# Designing a minibinder for a bacterial aldo/keto reductase

The target is a bacterial oxidoreductase of the aldo/keto reductase family: MLYKELGRTGEEIPALGLGTWGIGGFETPDYSRDEEMVELLKTAIKMGYTHIDTAEYYGGGHTEELIGKAIKDFRREDLFIVSKVWPTHLRRDDLLRSLENTLKRLDTDYVDLYLIHWPNPEIPLEETLSAMAEGVRQGLIRYIGVSNFDRRLLEEAISKSQEPIVCDQVKYNIEDRDPERDGLLEFCQKNGVTLVAYSPLRRTLLSEKTKRTLEEIAKNHGATIYQIMLAWLLAKPNVVAIPKAGRVEHLRENLKATEIKLSEEEMKLLDSLG

Starting binder: SAAEKQDLIYTIMDFAEPVDGIVIDEKGEAHLKTIKEDVKVLFSMSLEEVRKVYEYARAVLEEEAKKEEQ

Computed backbone of the complex, before any changes:
Amino acid sequence: MLYKELGRTGEEIPALGLGTWGIGGFETPDYSRDEEMVELLKTAIKMGYTHIDTAEYYGGGHTEELIGKAIKDFRREDLFIVSKVWPTHLRRDDLLRSLENTLKRLDTDYVDLYLIHWPNPEIPLEETLSAMAEGVRQGLIRYIGVSNFDRRLLEEAISKSQEPIVCDQVKYNIEDRDPERDGLLEFCQKNGVTLVAYSPLRRTLLSEKTKRTLEEIAKNHGATIYQIMLAWLLAKPNVVAIPKAGRVEHLRENLKATEIKLSEEEMKLLDSLG
Amino acid sequence: SAAEKQDLIYTIMDFAEPVDGIVIDEKGEAHLKTIKEDVKVLFSMSLEEVRKVYEYARAVLEEEAKKEEQ
Repeated sequence: MLYKELGRTGEEIPALGLGTWGIGGFETPDYSRDEEMVELLKTAIKMGYTHIDTAEYYGGGHTEELIGKAIKDFRREDLFIVSKVWPTHLRRDDLLRSLENTLKRLDTDYVDLYLIHWPNPEIPLEETLSAMAEGVRQGLIRYIGVSNFDRRLLEEAISKSQEPIVCDQVKYNIEDRDPERDGLLEFCQKNGVTLVAYSPLRRTLLSEKTKRTLEEIAKNHGATIYQIMLAWLLAKPNVVAIPKAGRVEHLRENLKATEIKLSEEEMKLLDSLG
Repeated sequence: SAAEKQDLIYTIMDFAEPVDGIVIDEKGEAHLKTIKEDVKVLFSMSLEEVRKVYEYARAVLEEEAKKEEQ
């Protein structure tokens, strides 16, 4: 497992996190596979996926319940658990209630990192950040971050926050380059903010040029194109990735991608595709 | 209601993570497109239009889940 510093905290986290969207359902709970999903989560943690990304929204809350069951077998201090507050809960009292409910479902006294899941322009950002800072002071949250913030909104959040904003979690992959184009990636790298890439593996809708380039580089490394996609992201300063937890085979394949060293020429070629 | 519409829009945006976005065209039919354009368009839609996008997005998500099990 590859480790990177989270923001400027001095704390090292797994640069490959476990995305949990779909475990225990999508927008509503799915109880039909609970034992299987708990075992998948335990297997991932044993493999080194100690950075776990979830949200109150996932499985209508059931995803957090399954994570809570899985983590009982591990030392809590060895885990880095990330959750998120839904954008309709960004007023102070709603946020603190969401946090309390997240902690109950996870069956733990704190989360390592708590994110604003989506920005909500109808709710004052300073109110939301002040409520998250209350969670930090109460020892319920170790670090604060955001998700789906563009460069300008991230700058605003940093200026209004009493606590450091350690990350911005955004869609970022070989085809989805908006973090590059709007200056978010460069801003994060210059300002010591971790960019957390969600949907890091683009499995469909690859341009023909992108597909051929990935296949050639993959061949040179004896790897899959998905391992090259991850290696490309993980080679970037301040970038970590959270591919979804689907199957043990994918967990193993993704973990091996952390061992791939792309050349400067390969990186330039992949960068040029966007 | 405005609150229901807002919640559905955020839900659609989370669903679109497995797919590259969903839009309503001039005929009121849902199609795949980039998520960035969908954010502005979704907030400009009526609640009924947003519900159609939600139903389409949910159907796409279920189809992708079935493929992963095969």

All structures and binding effects here are computed, not measured, and may be mistaken.

## Around target Trp21 and Glu27

Problem: Binder Pro18 grazes target Trp21 and Lys244, while binder Gly21 has no lasting contact. What follows from editing Pro18 to Trp and Gly21 to Arg?

Solution: The pair is predicted to improve binding, and this candidate becomes the reference, the design on which further edits are made and judged. Trp18 rests against target Trp21 and Lys244, and Arg21 against target Leu205. Either larger side chain may help by covering more surface.

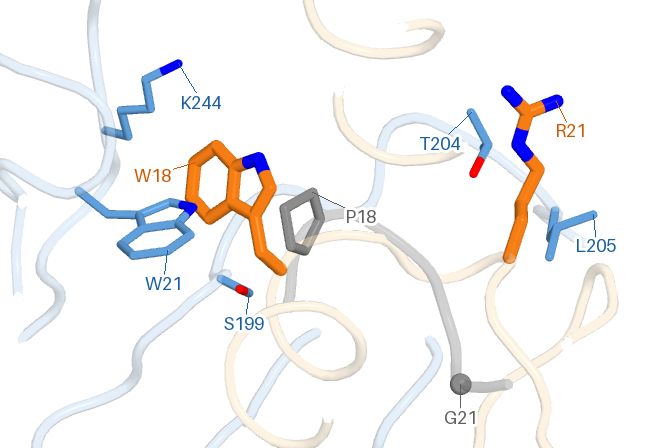
Pro18 to Trp and Gly21 to Arg (old side chains gray, new orange) near target Trp21, Leu205 and Lys244 (blue). Each close-up shows one of several predicted models, with close polar atoms joined by dashes; the text goes by what most predictions agree on, which may be fewer bonds.

Problem: Binder Asp7 hydrogen-bonds to target Trp86, and Asp14 to target His117 and Trp118. Binder Phe15 touches target Trp21 and Glu27, and Arg21 target Leu205. What about Asp7 to Glu, Asp14 to Thr, Phe15 to Arg and Arg21 to Gly?

Solution: These edits are predicted to impair binding. Arg15 gains a salt bridge to target Glu27, but Thr14 lacks the bond to target His117 and Gly21 hardly reaches target Leu205. No single cause is isolated.

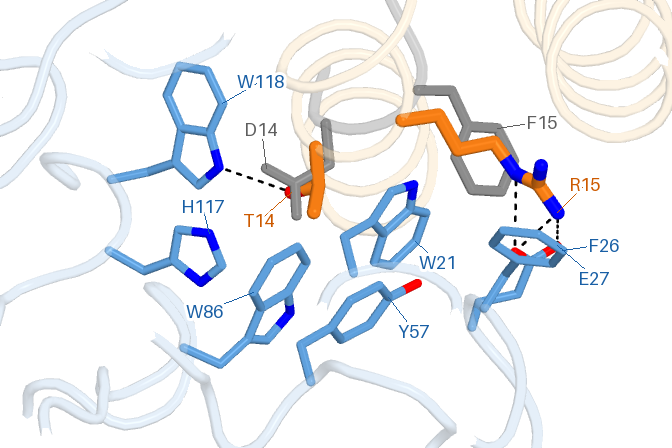
Asp14 to Thr and Phe15 to Arg near target Trp21, Glu27 and Trp118.

Problem: Binder Tyr54 hydrogen-bonds to target Glu27, and Ala65 lies against target Phe26. How do Tyr54 to Ile and Ala65 to Leu fare?

Solution: Together they are predicted to impair binding. Leu65 still meets target Phe26, but Ile54 loses touch, suggesting that target Glu27 needs its polar partner.

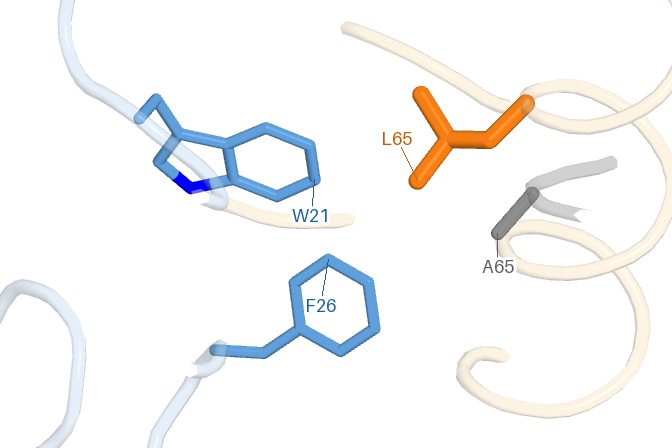
Ala65 to Leu beside target Trp21 and Phe26.

## Along the binder's first helix

Problem: Binder Thr11 hydrogen-bonds to target Tyr57, and Asp20 forms salt bridges with target Lys171 and Arg202. What comes of Thr11 to Asp and Asp20 to Trp?

Solution: The combination is predicted to impair binding severely, leaving no reliable placement. Removing salt bridges or putting an acid near target Glu27 could be responsible.

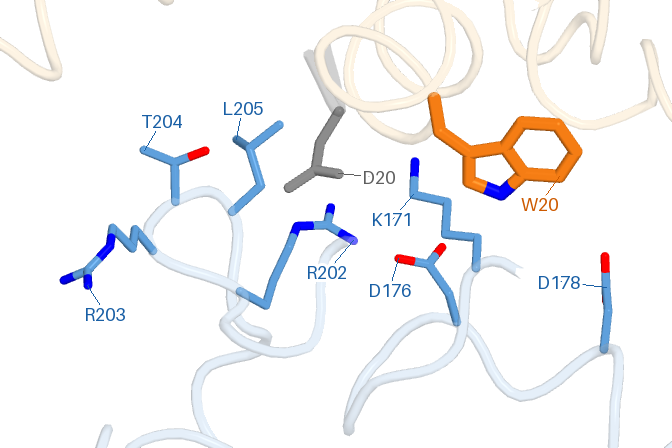
Asp20 to Trp near target Lys171, Asp176 and Arg202.

Problem: Binder Tyr10 nestles among target Trp86, Pro87, Trp118 and Asn120, while binder Glu17 pairs with target Lys171. What do Tyr10 to Ile and Glu17 to Asp do?

Solution: They are predicted to impair binding greatly, and the binder's position becomes uncertain. Ile may replace a flat ring poorly, or the shorter acid may fall short of its partner.

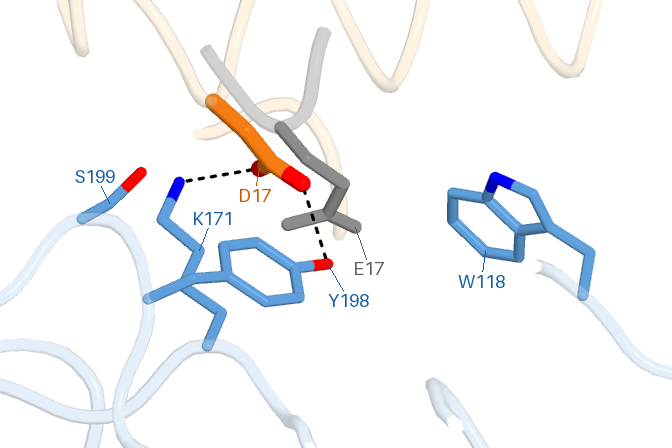
Glu17 to Asp near target Trp118, Lys171 and Tyr198.

Problem: Binder Phe15 leans on target Trp21 and Glu27, and binder Glu68 forms a salt bridge with target Lys244. What about Phe15 to Ser and Glu68 to Asp?

Solution: Shortening both is predicted to impair binding sharply. No trustworthy complex emerges, though lost aromatic packing is a plausible cause.

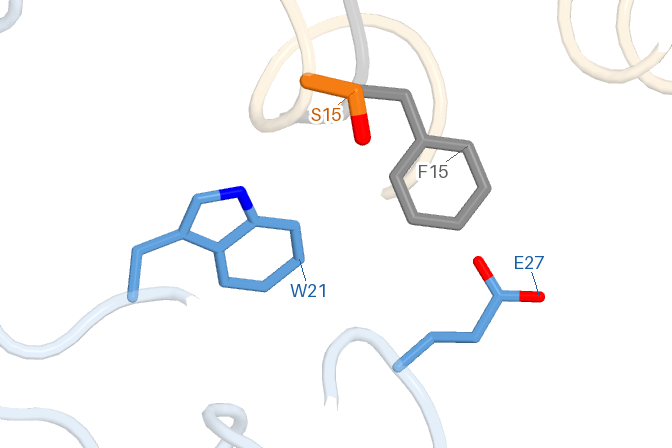
Phe15 to Ser beside target Trp21 and Glu27.

Problem: Binder Thr11 contacts target Glu27 and Tyr57, and Met13 touches target Trp118. How do Thr11 to Val and Met13 to Leu compare?

Solution: Predicted binding is essentially unchanged, so the reference stays. Leu13 still touches target Trp118. Val11 gives up the hydrogen bond to target Tyr57 but reaches target Trp86, perhaps an even trade.

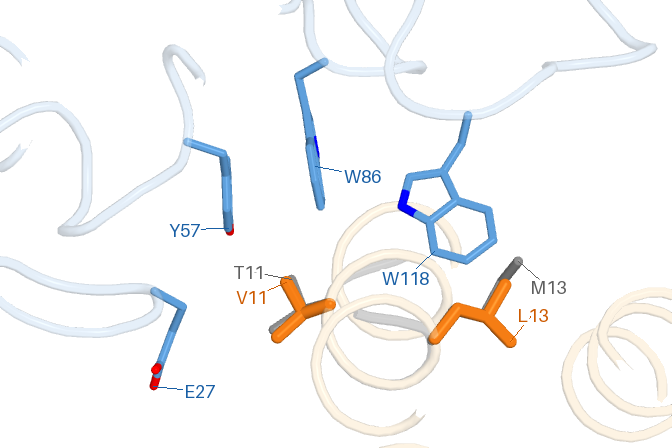
Thr11 to Val and Met13 to Leu near target Tyr57, Trp86 and Trp118.

Problem: With binder Met13 against target Trp118, and Phe15 against target Trp21 and Glu27, what follows from Met13 to Ala and Phe15 to Tyr?

Solution: This pair is predicted to impair binding. Ala13 keeps its partner and Tyr15 hydrogen-bonds to target Glu27, but binder Arg58 stops packing against that glutamate. Alanine's smaller surface or the added hydroxyl may be the cost.

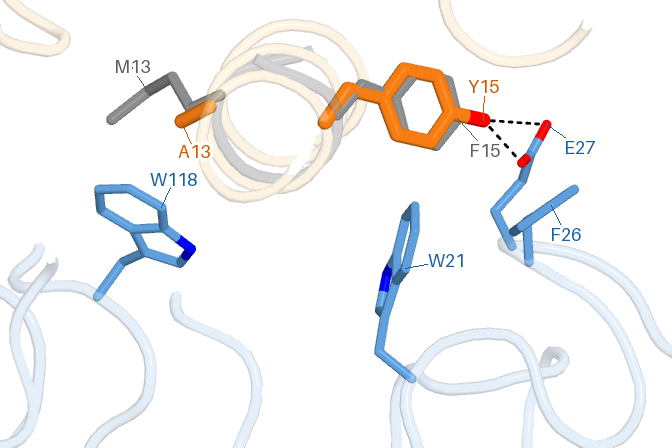
Met13 to Ala and Phe15 to Tyr near target Trp21, Glu27 and Trp118.

Problem: Binder Asp14 hydrogen-bonds to target His117 and Trp118, and Lys36, on the binder's second helix, pairs with target Asp178. What about Asp14 to Thr and Lys36 to Glu?

Solution: Binding is predicted to stay about level, and neither edit is kept. Glu36 loses the salt bridge. Thr14 retains the bond to target Trp118 and adds packing against target Trp21 and Tyr57, possibly compensating.

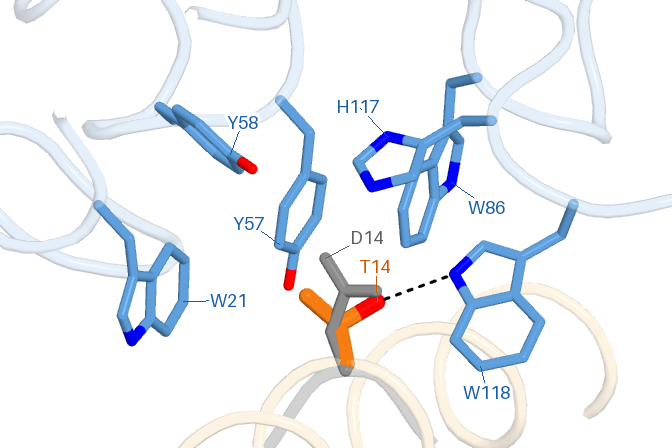
Asp14 to Thr among target Trp21, Tyr57, His117 and Trp118.

Problem: Binder Tyr10 sits against target Trp86 and Trp118, Phe15 against target Trp21, and Ala65 against target Phe26, while Gln70 brushes target Arg247. What comes of Tyr10 to Asn, Phe15 to Arg, Ala65 to Met and Gln70 to Trp?

Solution: The set is predicted to impair binding heavily, with no dependable docking. Losing the aromatic rings on the first helix is a likely reason.

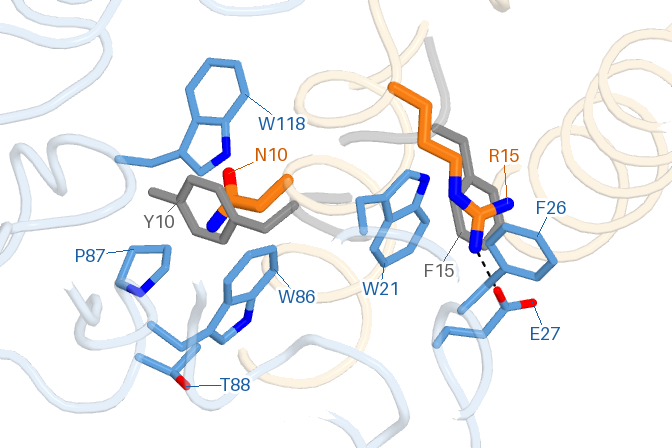
Tyr10 to Asn and Phe15 to Arg near target Trp21, Glu27, Trp86 and Trp118.

Problem: Binder Asp7 bonds to target Trp86, Asp20 to target Lys171 and Arg202, and Glu68 to target Lys244, while Arg21 touches target Leu205. How do Asp7 to Asn, Asp20 to Glu, Arg21 to Val and Glu68 to Gln fare?

Solution: Little change in binding is predicted, and the reference stands. Val21 and Gln68 lose their contacts. Asn7 keeps its hydrogen bond, and Glu20 pairs with target Arg202 while covering target Leu205, which may offset the losses.

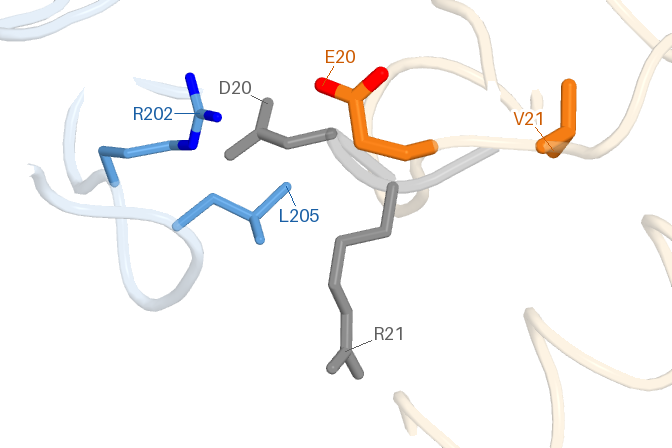
Asp20 to Glu and Arg21 to Val near target Arg202 and Leu205, with the old binder overlaid on the new pose.

## Target Trp86, Trp118 and their surroundings

Problem: Binder Tyr10 hydrogen-bonds to the backbone of target Pro119, and Asp14 to target His117 and Trp118. Binder Ile24 and Asp38 lack stable contacts. What about Tyr10 to Phe, Asp14 to Thr, Ile24 to Arg and Asp38 to Lys?

Solution: This candidate is predicted to improve binding and becomes the reference. Phe10 preserves the ring's packing, so the hydroxyl seems dispensable. Thr14 meets target Trp21 and Trp86, loop residue Arg24 pairs with target Asp176, and Lys38 remains free. Binder Ile35 now reaches target Trp118 and Asn148. Extra packing may help, but no edit can be singled out.

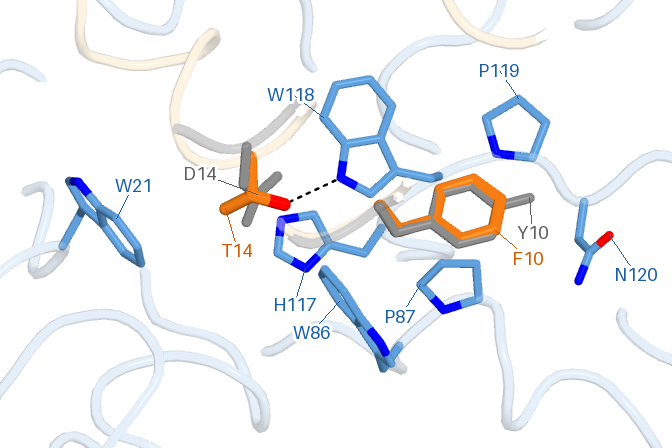
Tyr10 to Phe and Asp14 to Thr near target Trp86, Trp118 and Pro119.

Problem: Binder Gln6 hydrogen-bonds to target Glu122, and Thr11 to target Tyr57. What do Gln6 to Ile and Thr11 to Val do?

Solution: They are predicted to impair binding. Neither new side chain can hydrogen-bond, though Val11 still touches target Tyr57. Since Val11 was tolerated in another combination, suspicion falls tentatively on Ile6.

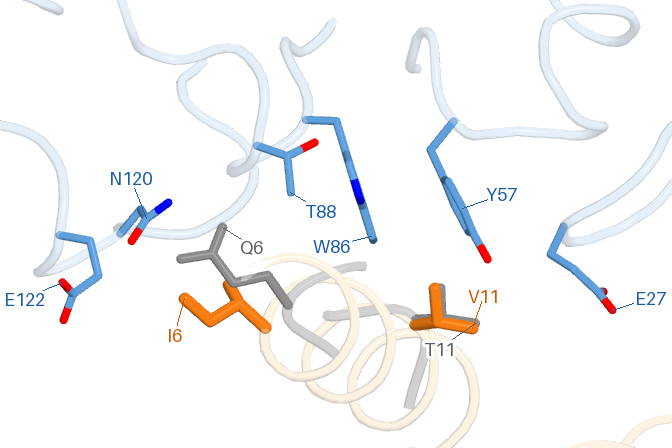
Gln6 to Ile and Thr11 to Val near target Tyr57, Thr88 and Glu122.

Problem: Binder Phe10 and Ile35 both press against target Trp118 and nearby residues. What follows from Phe10 to Glu and Ile35 to Gln?

Solution: These edits are predicted to impair binding drastically, leaving the bound arrangement unresolved. Polar side chains probably suit this aromatic patch poorly.

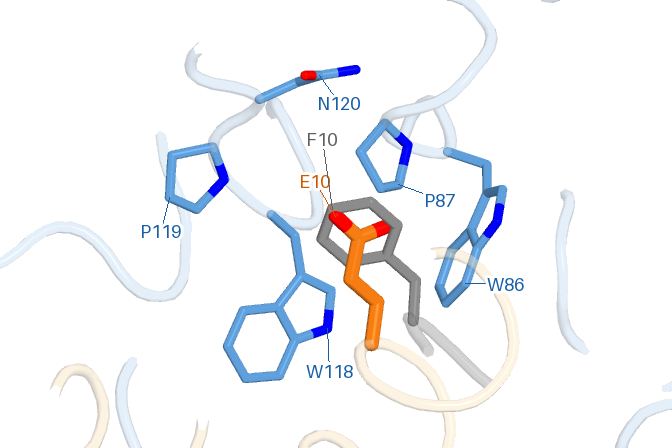
Phe10 to Glu near target Trp86, Pro87 and Trp118.

Problem: Binder Asp7 bonds to target Trp86, the Ala16 backbone to target Lys171, and Glu68 to target Lys244, while Ile35 touches target Trp118 and Asn148. What about Asp7 to Ala, Ala16 to Ser, Ile35 to Glu and Glu68 to Gln?

Solution: The combination is predicted to impair binding. Ser16 bonds to target Ser199, and Glu35 pairs with target Lys171 but approaches the target's like-charged Asp176. Ala7 and Gln68 make only glancing contact, so the losses apparently outweigh the gains.

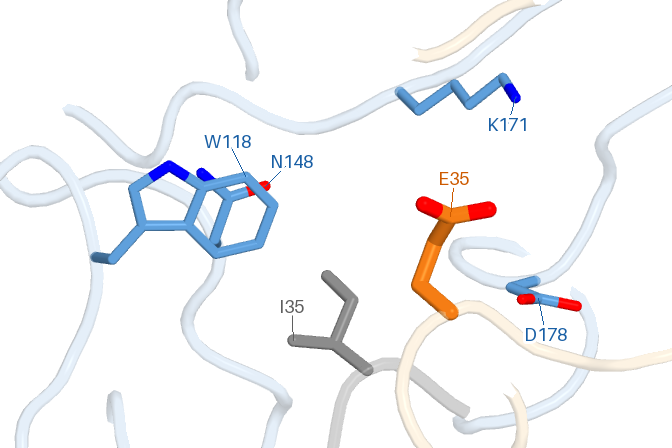
Ile35 to Glu near target Trp118, Asn148 and Lys171.

## Target Glu27 and the Leu205 loop

Problem: Binder Phe15 rests on target Trp21 and Glu27, and Asp25 skims target Leu205. How do Phe15 to His and Asp25 to Asn fare?

Solution: The pair is predicted to impair binding greatly. His15 touches target Trp21 and hydrogen-bonds to target Glu27, while Asn25 has no regular partner. Binder Leu61 and Ala65 leave target Phe26, hinting that Phe15 helps seat the third helix.

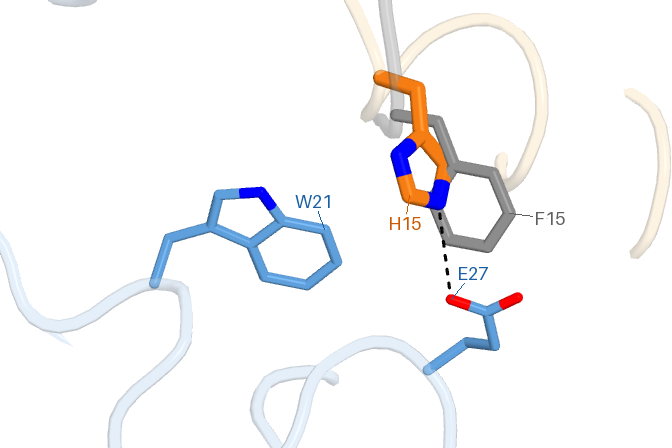
Phe15 to His beside target Trp21 and Glu27.

Problem: Binder Arg24 pairs with target Asp176 and lies near target Arg202 and Leu205, while binder Tyr54 hydrogen-bonds to target Glu27. What comes of Arg24 to Asp and Tyr54 to Arg?

Solution: These edits are predicted to improve binding greatly, and both are kept. Arg54 forms a salt bridge with target Glu27, and Asp24 merely brushes target Thr204. The binder shifts, bringing its Trp18 onto target Phe26 and taking its Thr14 and Phe15 off target Trp21. The new charge pair, relief of repulsion from target Arg202, or the repacking could each contribute.

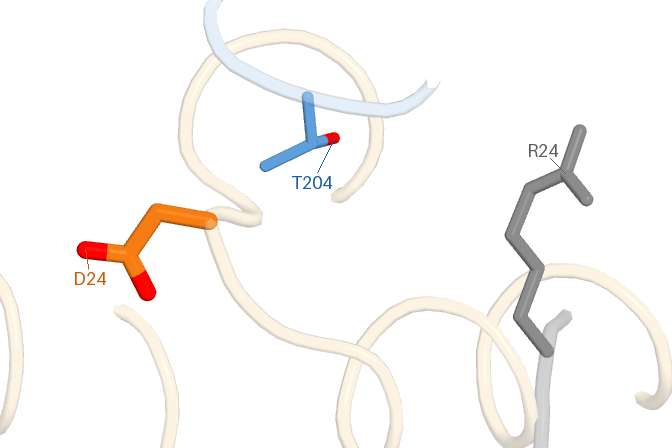
Arg24 to Asp near target Thr204, with the old binder overlaid on the new pose.

## The whole interface

That candidate is the best overall, with a confidently modelled interface and far better predicted binding than the start: SAAEKQDLIFTIMTFAEWVDRIVDDEKGEAHLKTIKEKVKVLFSMSLEEVRKVREYARAVLEEEAKKEEQ

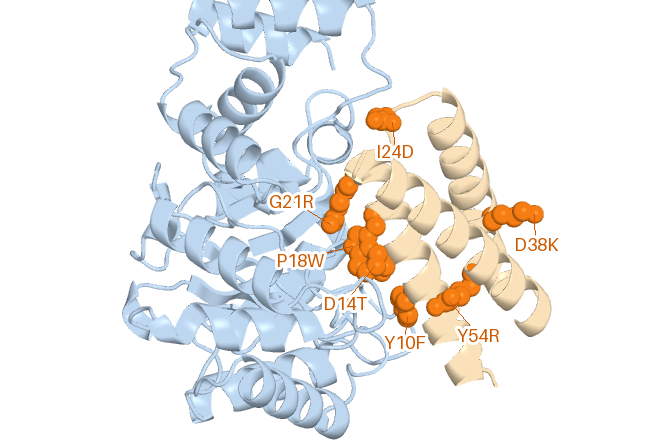
The final complex, with the target pale blue, the binder pale orange and side chains that differ from the start as orange spheres.

The predictions favor a first helix that covers the target's aromatic loops. Binder Phe10 lies on target Trp86 and Trp118, Thr14 on target Tyr57 and Trp86, and Trp18 on target Trp21, Phe26, Tyr57 and Tyr58. Binder position 15 is best left as Phe, since every candidate replacing it fared worse, though always alongside other edits.

Around this core, they favor complementary polar groups: binder Glu17 and Asp20 facing target Lys171, with Asp20 also reaching target Arg202, and binder Arg54 and Arg58 facing target Glu27. Binder Gln6, Asp7 and Arg21 supply hydrogen bonds.

They argue against nonaromatic residues at binder position 10 and, less certainly, against Ile at 6 or 54, Trp at 20 and polar residues at 35. A new hydrogen bond or salt bridge should not be assumed to repay lost packing.